# Side-chain swaps in a minibinder against a Sebaldella DUF306 protein

The target was a DUF306 domain-containing protein from Sebaldella.

Target sequence: MKKFFLAAISVFFLFSCSNTTTLQNNGATGTGTTVKQKDIADTSWKLTAISGEKITPKMMNGQEVGVITLDITADKISGSAGVNRYFGTYTLNGKNITLSGMGSTRMMGPQDLMEKESKYLSALGNVTGFEFKDNNTLVLKAGADTLTFTKVK

Starting minibinder: MSPLYENHKWMRVRALGATTAALYELWERLQEEEPDTLFWLVLDENDRATGIERLVPRSTSDAELAEKAREIFAEHGIEVADITFSDAR

Predicted complex (target, then binder):
């Protein structure tokens, strides 16, 4: 079956403006819960769930393929969305996160990977906040959706 | 970084003058012939196909891989503009 029509447009700039001003900050004195850019910077993550639904890796010849990743540096994010690589800039205000300058490569792959990629990038475009559930678990808040990651390193 | 790609690299073969239909057909055929290999169809800003990106072993030389790629494209009537390699991590 030809995948020509279904996948041709799926990567059109899913990063339209979700311009959400998130105002909640940890204003409590003495809590020690203030998260700084250095606490999230230089970390790498693998997506494990979108809104509680587990992301099962695609297997080809016994190997995981199309793994969705998030790499965070001092002021930039990047990673694989399964087929395409994506990138952007982030800023923090407490637990509020703003993504901007988002872009991606333009490639087509198998339909199942393209569908997961589209779902991920759409949710990522709505991210406004983050939290660590524990030392190895990052959750990004994206409106009604959440993106759950496990630390790689 | 995914550990699955540590022993691999991306080879991007850019076609010279090929139509989107021709590259799409080659891309589909390669996936059918090598189901255990990753192939991406590369698009420009107008959603026209410009090439194919293939996951290849890091241990195989760029020159050997490029020679094979040119042969495959030529068998399908497609001239190669260039071939580039990049990390798969």
């Amino acid at each position: 079956m030809k995948k020509f029509f279904l996948a041709a447009i799926s990567v059109f700039f899913l990063f339209s403006c979700s311009n959400t001003t998130t105002l909640q900050n940890n204003g409590a004195t003495g809590t020690g819960t203030t998260v700084k850019q250095k606490d999230i910077a230089d970390t790498s993550w693998k997506l494990t769930a979108i809104s509680g639904e587990k992301i099962t890796p695609k297997m080809m010849n016994g190997q995981e393929v199309g793994v969705i990743t998030l790499d965070i540096t001092a002021d930039k994010i990047s990673g694989s969305a399964g087929v395409n690589r994506y990138f952007g800039t982030y800023t923090l205000n407490g637990k509020n996160i703003t993504l901007s300058g988002m872009g991606s490569t333009r490639m087509m792959g198998p339909q199942d990977l393209m569908e997961k990629e589209s779902k991920y990038l759409s949710a990522l475009g709505n991210v406004t906040g983050f939290e660590f559930k524990d030392n190895n678990t990052l959750v990004l808040k994206a409106g009604a959706d959440t993106l759950t990651f496990t630390k790689v390193k | 970084m995914s550990p699955l790609y540590e022993n691999h690299k991306w080879m991007r073969v850019r076609a010279l003058g090929a139509t989107t239909a021709a590259l799409y057909e080659l891309w589909e055929r390669l996936q059918e012939e090598e189901p255990d290999t990753l192939f991406w169809l590369v698009l420009d800003e107008n959603d026209r196909a410009t090439g194919i990106e293939r996951l290849v072993p890091r241990s195989t030389s760029d020159a050997e891989l490029a020679e094979k790629a040119r042969e495959i494209f030529a068998e399908h009537g497609i001239e190669v503009a260039d071939i580039t390699f990049s990390d798969a991590r």

All structures and binding effects described here were inferred by computation, and none was observed experimentally.

## The first helix and the flanking loops

The first mutant, p.Trp27Tyr, was predicted to bind far worse than the starting design, which served as the template. In the binder's first helix, Trp27 had rested on target Met108 and Gly109, whereas tyrosine only grazed these and Pro110. The smaller ring probably could not cover the patch as the broad indole did.

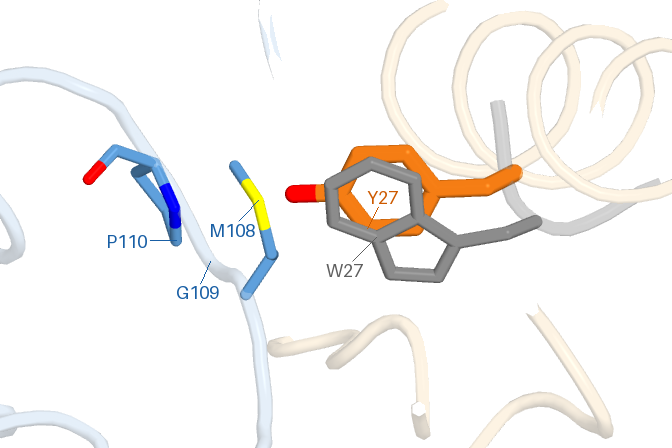
The p.Trp27Tyr swap beside target Met108, Gly109 and Pro110, with the old side chain gray, the new one orange and target residues blue. Throughout, dashed lines are the polar contacts of just the one model drawn; the text goes by what most predictions agree on, which may be fewer bonds.

A large predicted loss also came with p.Tyr5Phe/p.Leu43Ala/p.Asp44Asn, for which no reliable binding pose emerged. The binder's loop residue Tyr5 had hydrogen-bonded to the backbone of target Gly66. Leu43, in the second strand, had made a backbone hydrogen bond with target Arg106 and packed against it and Met108, while Asp44 merely brushed Arg106. Losing the tyrosine hydroxyl or the leucine's bulk could each have mattered, but their effects could not be separated.

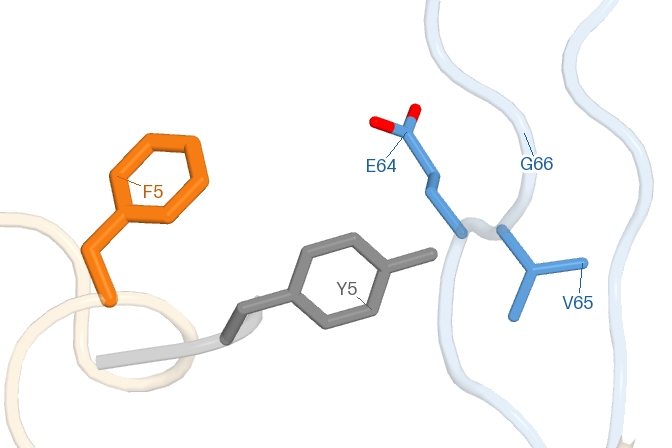
The p.Tyr5Phe swap, laid onto the template's pose, with target Glu64, Val65 and Gly66.

Predicted binding was essentially unchanged by p.Tyr24His, and the template stayed. Tyr24, in the binder's first helix, had packed on target Phe4 and hydrogen-bonded to its backbone. Histidine gave up both interactions and only skimmed target Met108, while binder Arg89 settled against target Arg85. The Phe4 contact thus seemed dispensable, or at least easily offset.

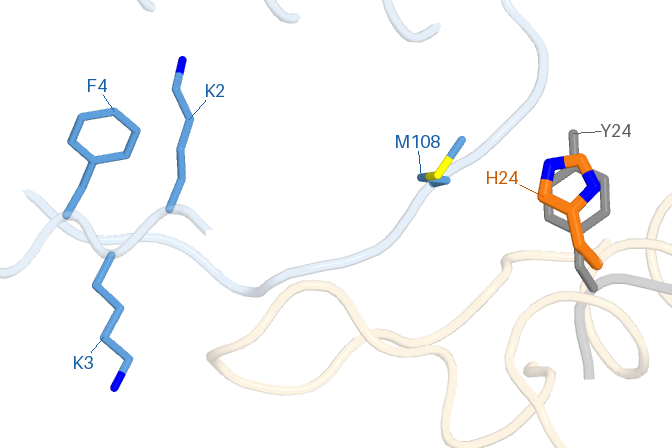
The p.Tyr24His swap with target Lys2, Lys3, Phe4 and Met108.

The combination p.Tyr24His/p.Asp36Ser/p.Val42Leu was predicted to bind worse. The pose shifted, and binder His24 had no lasting contact. Ser36 lost the packing on target Asn61 that the loop aspartate had made, and in the second strand Leu42 just reached target Arg106, whereas valine had sat on Met107. Since His24 alone had been tolerated, suspicion fell on the other swaps or on the combination.

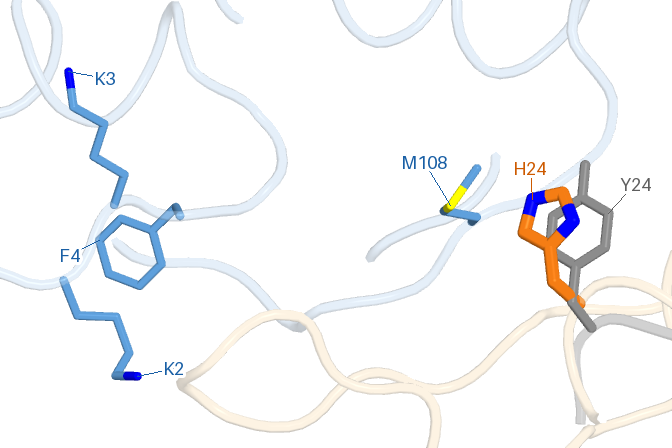
The p.Tyr24His swap in the triple mutant, with target Lys2, Lys3, Phe4 and Met108.

## The second strand and the target's Arg106–Met108 edge

With p.Trp40Asn came a predicted gain, and this mutant became the template. Trp40, in the binder's second strand, had spread across target Val83, Met107, Gly109, Pro110 and Leu113; asparagine kept only Met107. Elsewhere, binder His8 now packed on and hydrogen-bonded to target Gln63, and binder Asp36 met target Met60. Perhaps the indole had been too bulky for the neighbouring parts to seat well, so that its many contacts overstated its worth.

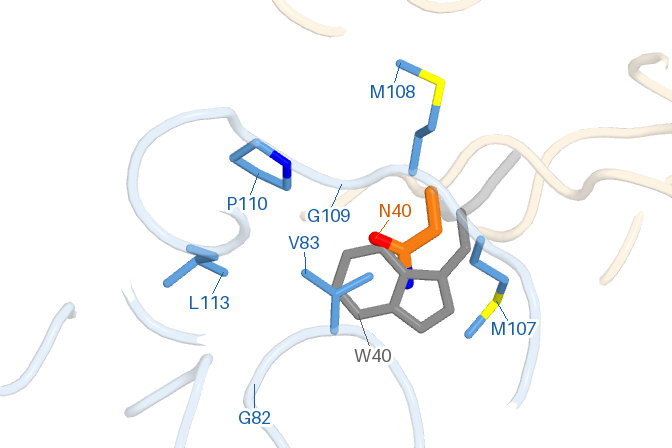
The p.Trp40Asn swap with target Val83, Met107, Gly109, Pro110 and Leu113.

Further along that strand, p.Leu43Phe made no appreciable difference to predicted binding and was not kept. Like leucine, phenylalanine held the backbone hydrogen bond with target Arg106 and packed on Arg106 and Met108. The site apparently had room for a larger hydrophobic group but did not reward it.

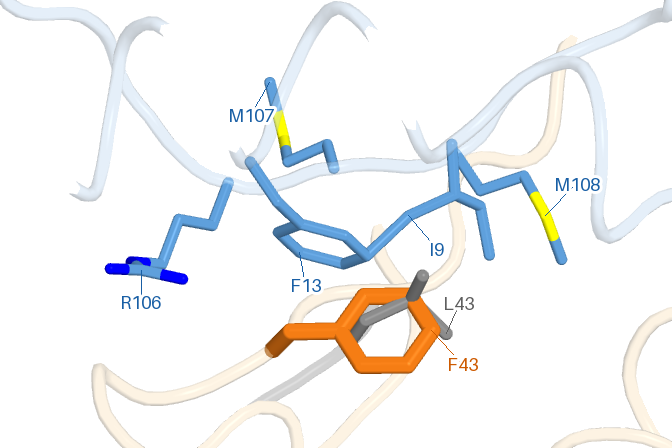
The p.Leu43Phe swap with target Ile9, Phe13, Arg106 and Met108.

The mutant p.Asp47Gln was predicted to bind much worse. From the loop after the strand, binder Asp47 had formed a salt bridge with target Arg106 and a hydrogen bond to target Ser10. Glutamine made no stable contact, the pose moved, and binder Leu43 came off target Met108. A neutral amide cannot replace the charge pairing, which probably helped hold this end of the strand in place.

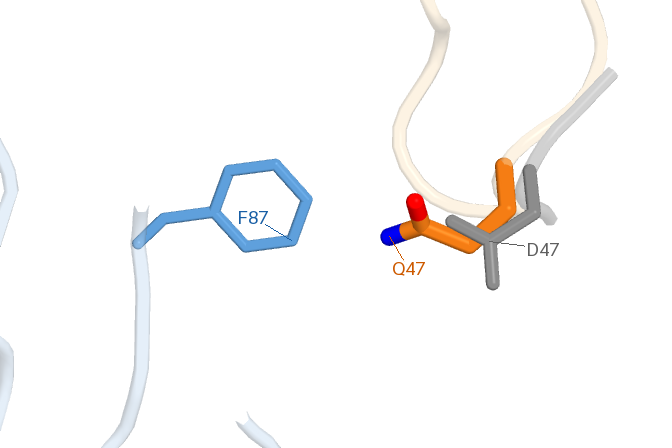
The p.Asp47Gln swap with target Phe87, the old binder laid onto the new pose.

## The chain ends and the strand's far end

For p.Glu25Lys/p.Asp44Glu/p.Arg89Ile the result was a predicted loss. Binder position 25, in the first helix, stayed clear of the target, and loop position 44 still only brushed target Arg106. At the C-terminus, Ile89 lay on target Val83 and Asn84 instead of Arg85, and binder Glu53 picked up target Met107. These contacts did not explain the loss, though the more positive charge might have contributed.

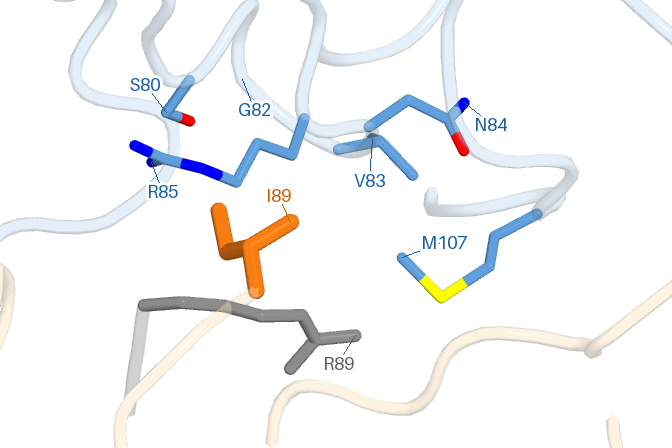
The p.Arg89Ile swap with target Val83, Asn84, Arg85 and Met107.

The mutant p.Leu4Tyr/p.Glu28Ser/p.Glu45Ser was likewise predicted to bind worse. In the binder's N-terminal loop, Leu4 had touched target Val67; tyrosine also reached target Lys46, Thr69 and Val152, and binder Pro3 joined it on Val152. Helix position 28 remained out of contact, and loop position 45 remained at the fringe of target Arg106. However, binder Asp36 lost its packing on target Met60 and its hydrogen bond to the Asn61 backbone. The new packing may have come at that loop's expense, although the removal of two acids was another possible cause.

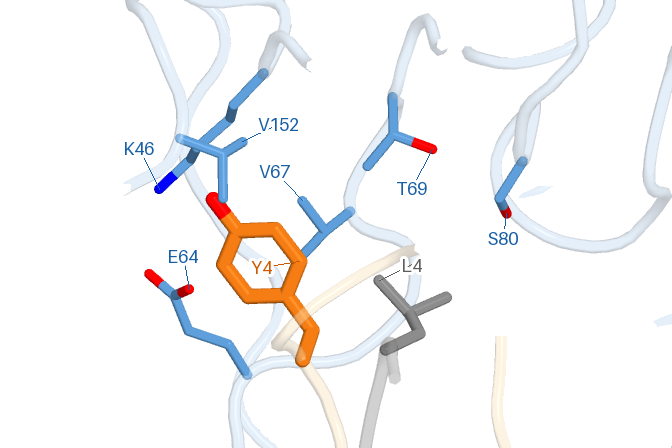
The p.Leu4Tyr swap with target Lys46, Val67, Thr69 and Val152.

Back on the second strand, p.Leu43Asp produced a large predicted loss and left no trustworthy pose. Binder Leu43 had covered target Arg106 and Met108 beside its backbone hydrogen bond. An acid near an arginine might look attractive, but this position seemed to need nonpolar contact, and partly burying a carboxylate is costly.

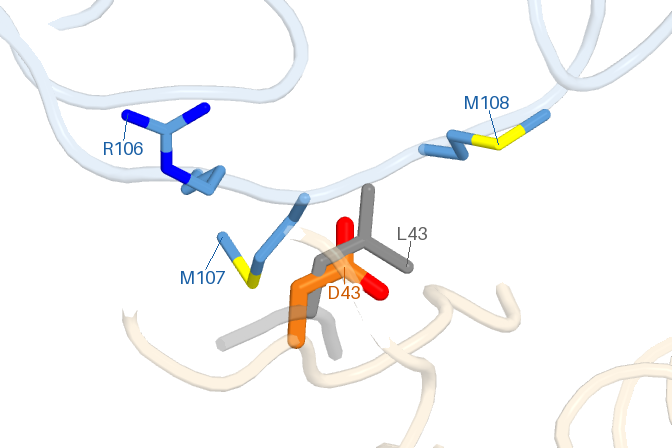
The p.Leu43Asp swap, laid onto the template's pose, with target Arg106, Met107 and Met108.

## Around target Met107 and Arg85

The triple swap p.Ser2Pro/p.Glu53Lys/p.Thr60Ser was predicted to bind better and was carried forward as the template. Binder loop positions 2 and 60 had no persistent target contact before or after. In the third strand, Lys53 packed on target Met107, which glutamate had only grazed, plausibly using its longer hydrocarbon stem. Meanwhile binder Leu43 lost its packing on target Met108, and binder Arg89 loosened from target Arg85. The lysine offered the most visible explanation, but it was never tested alone, and proline could also have stiffened the N-terminus.

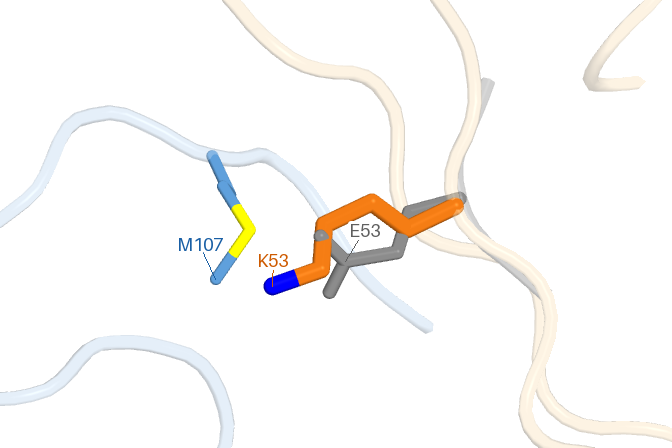
The p.Glu53Lys swap with target Met107.

The conservative swap p.Arg89Lys left predicted binding about where it was, so it was not adopted. Either side chain at the binder's C-terminus made only glancing contact with target Arg85, as might be expected of a peripheral position.

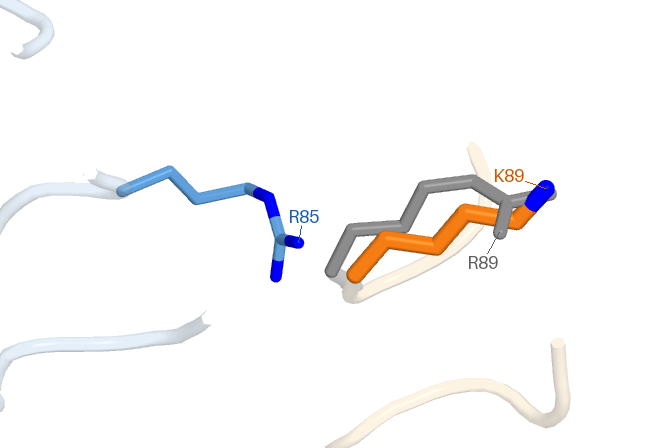
The p.Arg89Lys swap with target Arg85.

## The target's Met60–Val67 loop

A predicted loss followed p.His8Leu. In the binder's first strand, leucine still packed on target Gln63 but could not make histidine's hydrogen bond. Binder Tyr5 also left Gln63, and binder Asp36 lost both target Met60 and its bond to the Asn61 backbone. Binder Leu43 and Arg89 regained their packing on target Met108 and Arg85, evidently without making up the difference. The histidine's polar contact may have helped organize the grip on this whole target loop.

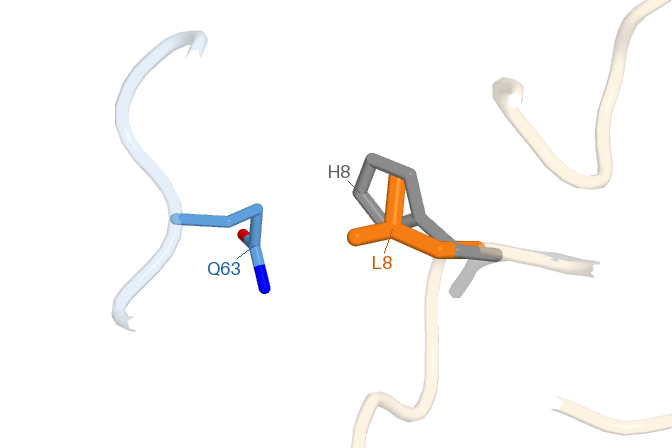
The p.His8Leu swap with target Gln63.

The mutant p.Leu4Phe/p.Phe39Met/p.Leu55Glu was predicted to bind far worse, and no dependable pose was found. Binder Leu4 had lain on target Val67. Phe39, in the second strand, had lightly touched target Met108, Gly109 and Pro110, and Leu55, in the third, had skimmed target Val65. Replacing hydrophobic strand residues, especially with a charge, might have disturbed the binder's own packing, but no single swap could be blamed.

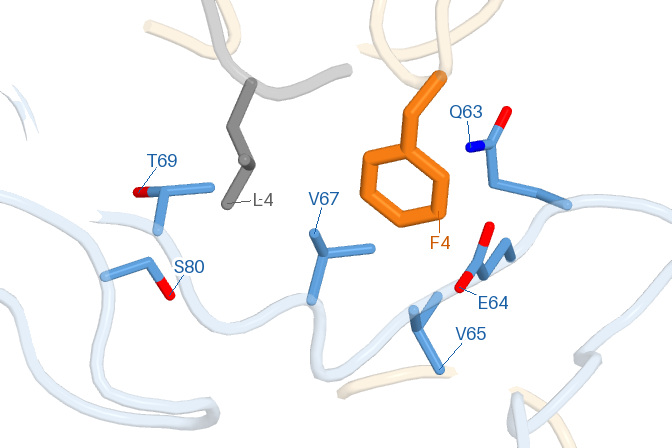
The p.Leu4Phe swap, laid onto the template's pose, with target Gln63, Val65, Val67 and Thr69.

## Along the paired strands

On the current template, p.Leu43Asp again gave a large predicted loss. This time a pose was obtained, and binder Asp43 kept both the backbone hydrogen bond and the packing with target Arg106. The contacts therefore did not account for the result. The cost of shielding a charge from water, or aspartate's poor fit to strand geometry, would be consistent with both aspartate mutants and with the tolerance of phenylalanine.

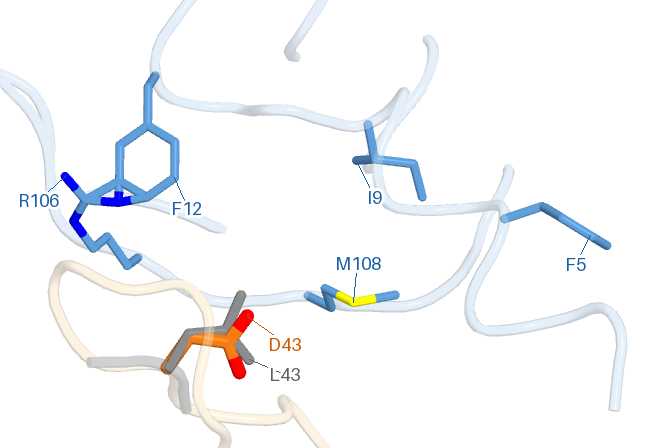
The p.Leu43Asp swap with target Phe5, Ile9, Phe12, Arg106 and Met108.

With p.Met1Ala/p.Asn40Gln/p.Leu43Ile, the binder was predicted to bind worse. Ala1 lost the faint contact of the N-terminal methionine with target Asp71 and Arg85. In the second strand, Gln40 kept target Met107 and added packing and a hydrogen bond to the backbone at Val83, while Ile43 kept its interactions with target Arg106 and added Met108. Yet binder Tyr5 lost its hydrogen bond to the backbone of target Val67. As with tryptophan, a longer side chain at position 40 may have hindered seating elsewhere, though this mutant did not isolate that effect.

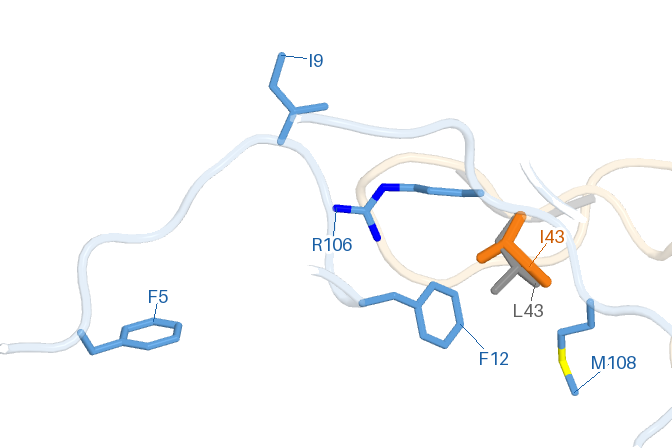
The p.Leu43Ile swap with target Phe5, Ile9, Phe12, Arg106 and Met108.

## What the target favored

The best design overall carried p.Ser2Pro/p.Trp40Asn/p.Glu53Lys/p.Thr60Ser. It was predicted to bind far better than the starting design, with a confidently modelled interface.

Final minibinder: MPPLYENHKWMRVRALGATTAALYELWERLQEEEPDTLFNLVLDENDRATGIKRLVPRSSSDAELAEKAREIFAEHGIEVADITFSDAR

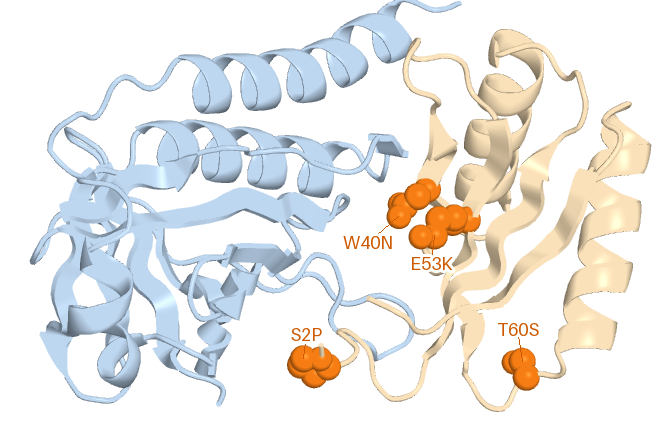
The final complex, with the target pale blue, the binder pale orange and side chains that differ from the start as orange spheres.

The predictions favored a binder strand paired with the target's Arg106–Met108 edge through the backbones of Leu41 and Leu43. Around it, they favored a broad tryptophan at binder position 27 over target Met108 and Gly109, a hydrophobic leucine or phenylalanine at 43, and aspartate at 47 to pair with target Arg106. Target Met107 was covered by a compact asparagine at binder position 40, together with Val42 and Lys53, although support for the latter two came only from combined swaps.

Against the target's Met60–Val67 loop, the predictions favored a hydrogen-bonding histidine at binder position 8 for Gln63. The best design also kept Tyr5 and Asp36 bonded to that loop's backbone, with Leu4 and Leu38 supplying nonpolar packing, though none of these was tested singly. Binder positions 24 and 89 tolerated histidine and lysine, respectively.

The changes to avoid, by these predictions, were an acid at binder position 43, a neutral amide at 47, a smaller ring at 27, leucine at 8 and a return to tryptophan at 40. Extra local packing was a poor guide to predicted binding when it came with lost hydrogen bonds to the target's loop.